# Fitting a minibinder to the TBC domain of Rab GTPase-activating protein 1

Let's begin with the surface we are covering. It belongs to the Rab-GAP TBC domain of human Rab GTPase-activating protein 1, and it is largely greasy: leucines, methionines and aromatic rings on helices and loops, with some charged residues among them.

Here is the target: GVPEALRGEVWQLLAGCHNNDHLVEKYRILITKESPQDSAITRDINRTFPAHDYFKDTGGDGQDSLYKICKAYSVYDEEIGYCQGQSFLAAVLLLHMPEEQAFSVLVKIMFDYGLRELFKQNFEDLHCKFYQLERLMQEYIPDLYNHFLDISLEAHMYASQWFLTLFTAKFPLYMVFHIIDLLLCEG

And here is our starting binder, 67 residues long: DDDFSDEEIALFGYLLLEMLFGEDRIRRIRDGEDDSEVGKKAREFLKLLAELAKNNPKLYDFIFKNQ

Predicted complex (target, then binder):
Amino acid sequence: GVPEALRGEVWQLLAGCHNNDHLVEKYRILITKESPQDSAITRDINRTFPAHDYFKDTGGDGQDSLYKICKAYSVYDEEIGYCQGQSFLAAVLLLHMPEEQAFSVLVKIMFDYGLRELFKQNFEDLHCKFYQLERLMQEYIPDLYNHFLDISLEAHMYASQWFLTLFTAKFPLYMVFHIIDLLLCEG
Amino acid sequence: DDDFSDEEIALFGYLLLEMLFGEDRIRRIRDGEDDSEVGKKAREFLKLLAELAKNNPKLYDFIFKNQ
């Protein structure tokens, strides 16, 4: 709809991508290269929003575009490469803008808005968040915390993907849109 | 069993915003002490998260302070 198309243009402007042809030109080169992480990317593509009409067809245009974005990012960011779950954030962007612009905004979110820092320290910041999550659940939702203890379920077993993807994998899309709005406005 | 309860979503959302804004800034946003446009928008989002915890007043107050 019109609001969705407008949202994509707003996100590009807020990210500073509206007039940044450099990343688009770089993207066109990057998609021609091979990624050492192709297997991980391919596996995640098949699991990314599999019920959504745009992504549900194996080999469809949506999956193809998503694959290209993830591959290009993995080559662009040699230090981080592709990490499990990046495809969800890329998919949310792709739902609102063309493939090349989605790549450009992804780069800005990772580099300028600090999401890369969660990956760079051997996930140390993420482990701190797991500890915080468990302590807050114990204090504020104790019945759930005790249930997880009873079934030996630890935060690292279920929450890593949520934090690394800005919760795009599990949150309702309208909440994900708000999170991205906030991130880009902070910029 | 991949679905999160409303309380879990509220707590995870708060921790995500803490990760994005930092502990000091998210506290100021929660308390209404950040007058920036981003701070005001983030505070409204915290209110939405807190409404998911409306039946857990202790968690509600942790996420969002009324004025």

Every structure and outcome you will meet is a computed prediction, with no experiment behind it. Each variant makes two swaps in the best binder so far, which I call the incumbent.

## Helix 1 and its flanks

We start with F to Y at position 4 and F to G at position 62. With these applied, predicted binding is reduced. In the incumbent, loop residue F4 rests against target W162 and K170, and F62, in helix 4, against target L136 and Y140. Tyrosine adds a hydroxyl and glycine removes a whole ring, but the variant cannot be placed reliably, so I can't apportion blame.

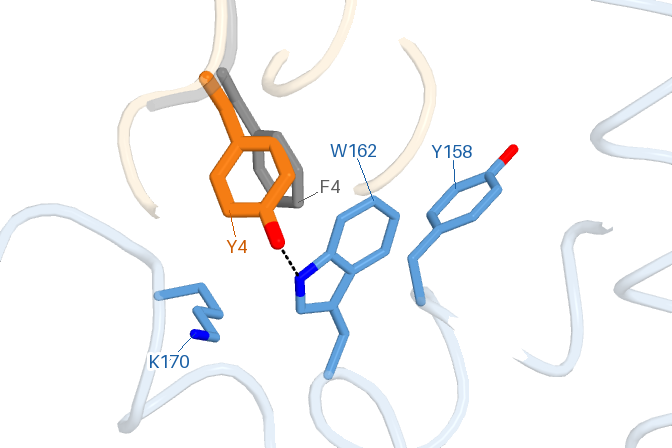
F to Y at binder position 4 near target Y158, W162 and K170, with the old side chain gray, the new one orange and target residues blue. Throughout, dashed lines are the polar contacts of just the one model drawn; only those that persist from model to model count as bonds in the text.

Next, L to Q at both positions 15 and 20 of helix 1. These swaps undermine the modelled interaction. Binder L15 lies against target L133, L136 and F163, while binder L20 grazes target L183. Polar amides plausibly suit that oily neighborhood poorly, though the variant's position is too uncertain to show it.

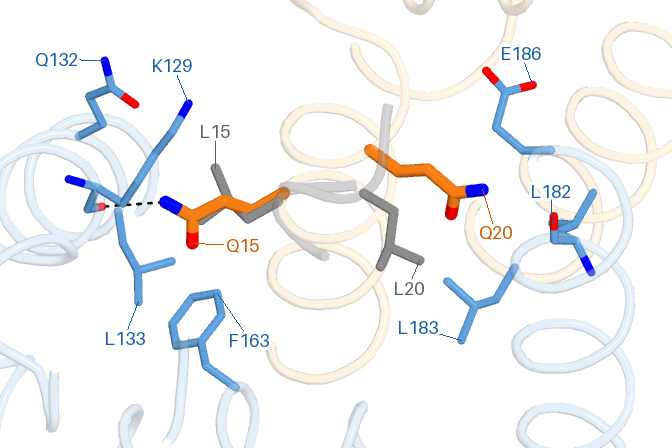
L to Q at binder positions 15 and 20, with target L133, F163 and L183.

Now L to W at position 52 and N to F at position 56. The predicted effect on binding is unfavorable. Binder L52, in helix 3, brushes target M175, and the binder's loop residue N56 hydrogen-bonds to the backbone of target Y140. A phenyl ring cannot make such a bond, and both replacements are bulkier, but again no dependable arrangement emerges.

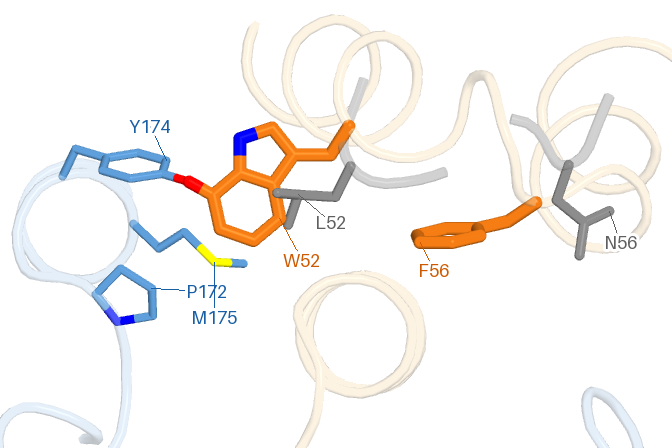
L to W at binder position 52 and N to F at 56, the old binder overlaid on the new pose, with target P172, Y174 and M175.

## Helix 3 and the middle of helix 1

Take V to T at position 38 and K to M at position 41, both in helix 3. This variant's predicted affinity rises above the incumbent's, so we keep both. Binder V38 sits against target C185, which threonine only skims. At 41, lysine hardly reaches target L182 and C185, whereas methionine settles onto both. An uncharged, flexible chain may suit that patch, although the swaps are never separated.

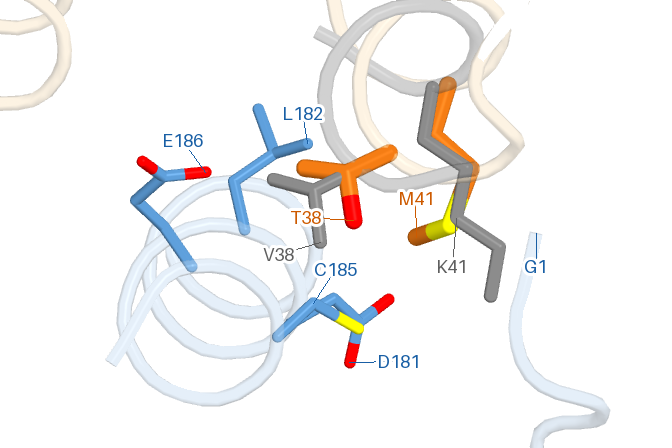
V to T at binder position 38 and K to M at 41, with target D181, L182, C185 and E186.

Then come L to I at position 11 and R to K at position 25. With these applied, computed binding is slightly enhanced, and both carry forward. Isoleucine keeps target L136 and M137 and trades L133 for I141. In helix 2, lysine preserves arginine's salt bridge to target E186. The contacts don't clearly explain the small gain.

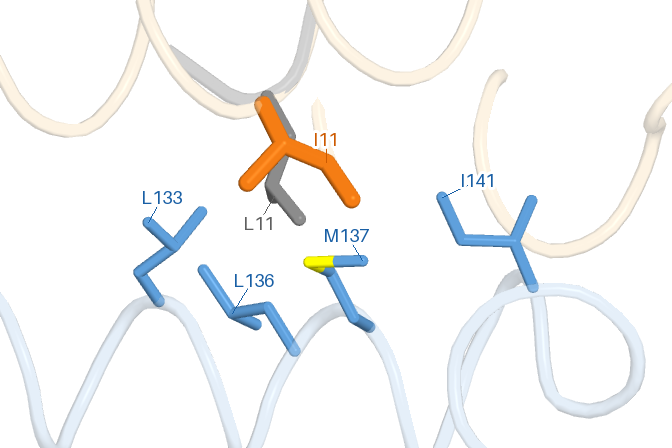
L to I at binder position 11, with target L133, L136, M137 and I141.

Now try L to A at position 15, with K back to R at position 25. The modelled interaction is reinforced, giving us a new incumbent. Leucine touches target Q132, L133, L136 and F163; alanine keeps only F163. The salt bridge persists, and binder F4 gains target F167 and F171. Perhaps a smaller side chain lets helix 1 seat differently. Since arginine is restored, the net gain over these two variants belongs to positions 11 and 15 together.

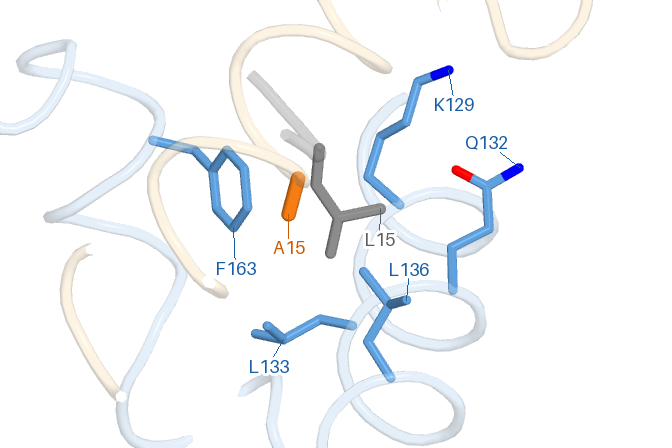
L to A at binder position 15, with target Q132, L133, L136 and F163.

What about I to F at position 11 and F to L at position 62? The prediction for binding is unfavorable. The new ring at 11 exchanges target Y140 for M137, while leucine at 62 holds target Y140 but loses L136. Both swaps stay hydrophobic, so I suspect the problem is shape.

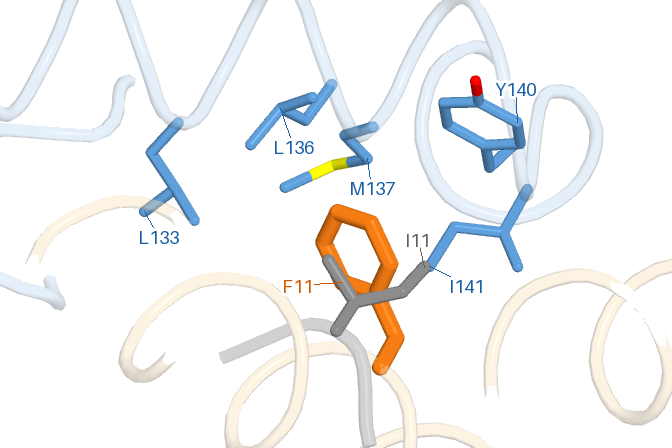
I to F at binder position 11, with target L136, M137, Y140 and I141.

## Around the target's phenylalanines

Consider I to Q at position 9 and E to I at position 18, both in helix 1. Expected affinity sinks below the incumbent's. Binder I9 spans target F171, P172 and M175, and glutamine retains only F171. Isoleucine at 18 meets target Q132, which glutamate merely brushes. Grease against a polar residue may be poor compensation for uncovering a nonpolar patch.

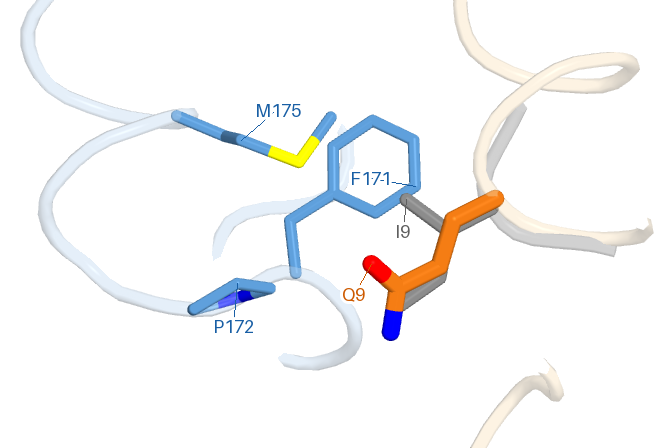
I to Q at binder position 9, with target F171, P172 and M175.

With F to Y at position 12 and F to N at position 45, binding is predicted to weaken. Binder F12 nestles among target L133, M137, W162, F167 and F171; tyrosine loses M137. In helix 3, asparagine keeps target H178 and L182 but gives up M175 and I179. Either swap could be costly, since each brings polarity into hydrophobic surroundings.

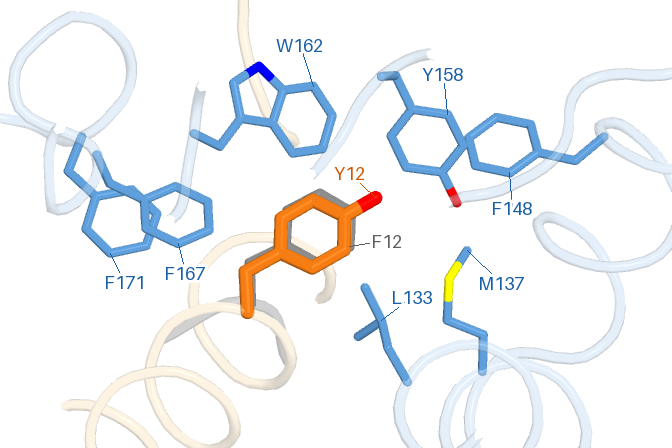
F to Y at binder position 12, with target L133, M137, W162, F167 and F171.

Next we have G to V at position 13 and L to F at position 16. Together they undermine the computed interaction. Glycine scarcely meets target F171, while valine reaches F167, F171, M175 and I179. Phenylalanine adds target F163 to leucine's L166, F167 and I179. But binder F4 loses target F167 and K170, and binder I9 loses target P172. Added bulk may be displacing its neighbors.

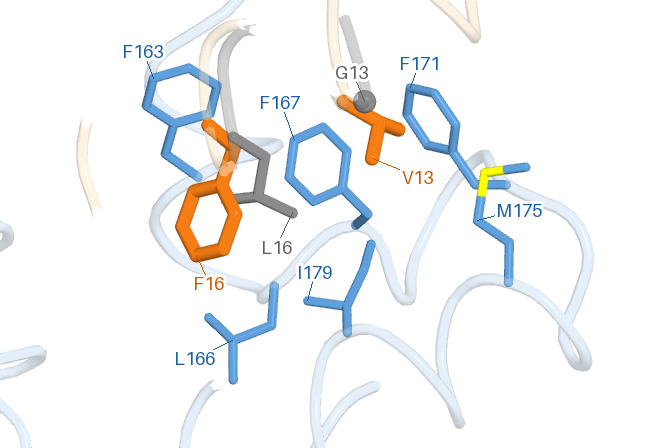
G to V at binder position 13 and L to F at 16, with target F163, F167, F171 and I179.

For M to G at position 19 and A to I at position 42, the modelled effect on binding is unfavorable. Methionine lies along target K129 and F163, and glycine leaves just a trace of contact with K129. Isoleucine meets target L182 more fully than alanine does. My guess is that this cannot offset a lost side chain and a floppier helix 1.

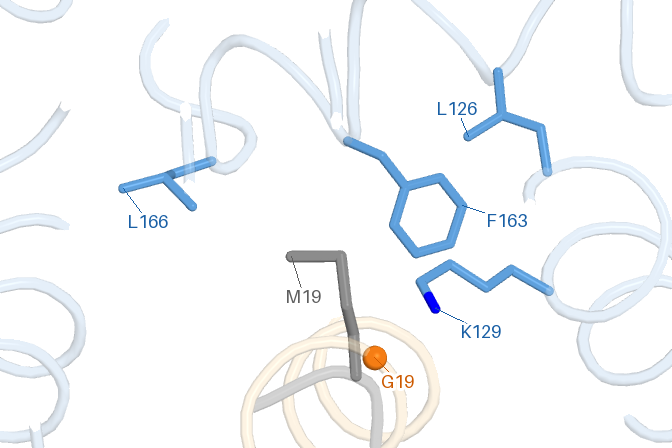
M to G at binder position 19, with target L126, K129, F163 and L166.

## The target's Y140 edge and its surroundings

Now R to N at position 25 and L to R at position 59. Predicted affinity falls far below the incumbent's. Asparagine loses the salt bridge to target E186 and finds no stable partner. In helix 4, arginine replaces leucine's packing against target Y140 with a hydrogen bond to its backbone and contact with target I141. Distant binder F4 changes partners too, suggesting the whole binder shifts.

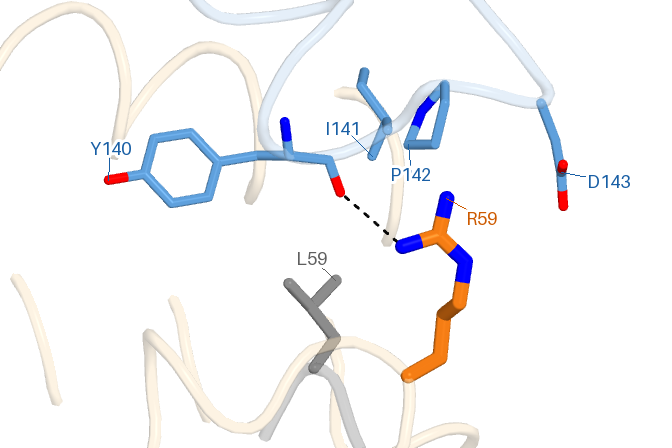
L to R at binder position 59, the old binder overlaid on the new pose, with target Y140, I141, P142 and D143.

With F to L at position 12 and F to W at position 62, computed binding is greatly reduced. Leucine loses target M137, while tryptophan keeps target L136 and Y140. Elsewhere, binder F4, A15 and L16 let go of target F167, F163 and L166, respectively. Helix 1 may fit less snugly, but the local contacts don't explain so large a drop.

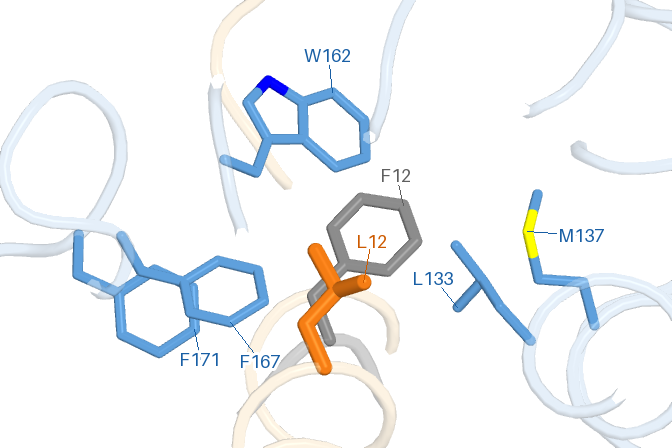
F to L at binder position 12, with target L133, M137, W162, F167 and F171.

Take I to Y at position 11 and A to I at position 15. These swaps weaken the predicted interaction. Tyrosine keeps target I141 but loses L136 and Y140, and isoleucine at 15 leaves target F163 for L136, M137 and I141. Binder F4 also loses target F167, K170 and F171. The larger pair seems to push helix 1 out of place.

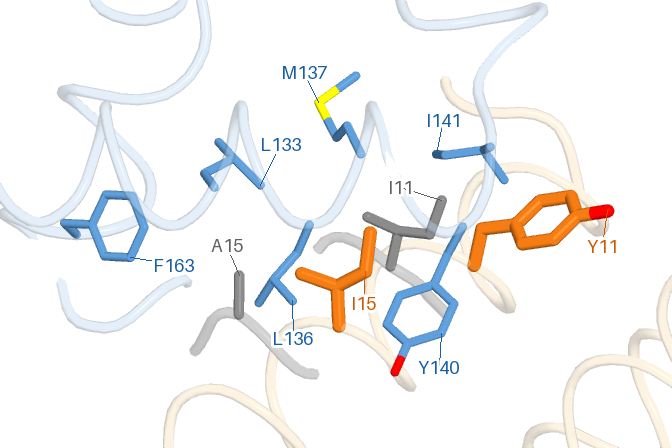
I to Y at binder position 11 and A to I at 15, with target L136, M137, Y140, I141 and F163.

## The whole interface

Our best design is the sixth variant, carrying L to I at position 11, L to A at 15, V to T at 38 and K to M at 41. Its predicted binding is far better than the starting design's, with moderate confidence in the modelled interface.

Here is its sequence: DDDFSDEEIAIFGYALLEMLFGEDRIRRIRDGEDDSETGKMAREFLKLLAELAKNNPKLYDFIFKNQ

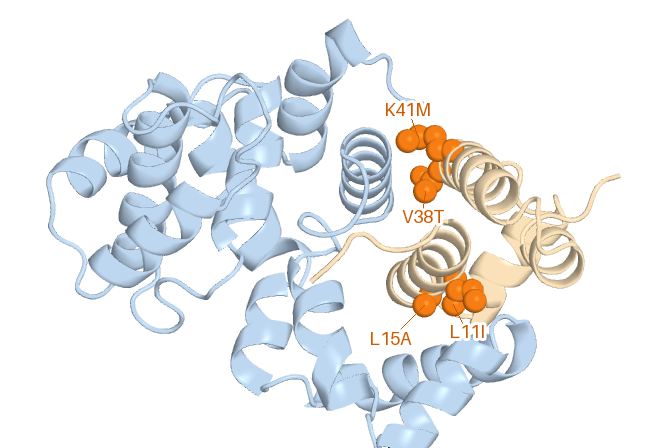
The final complex, target pale blue and binder pale orange, with side chains that differ from the start as orange spheres.

So what does this target want? The predictions favor a closely fitted hydrophobic face: binder F4 and F12 against target W162, F167 and F171, aliphatic chains at binder positions 9, 11 and 16, a small alanine at 15 and methionine at 19. On one flank, binder M41 and F45 cover target L182, with binder T38 alongside and a positive charge at 25 pairing with target E186. On the other, binder L59 and F62 cover target Y140 while binder N56 hydrogen-bonds to its backbone.

Remembering that the swaps come in pairs, the predictions argue against polar groups or glycine in place of those hydrophobic anchors, extra bulk at binder positions 11, 13, 15 and 16, losing the charge at 25, and replacing the phenylalanines at 12 and 62.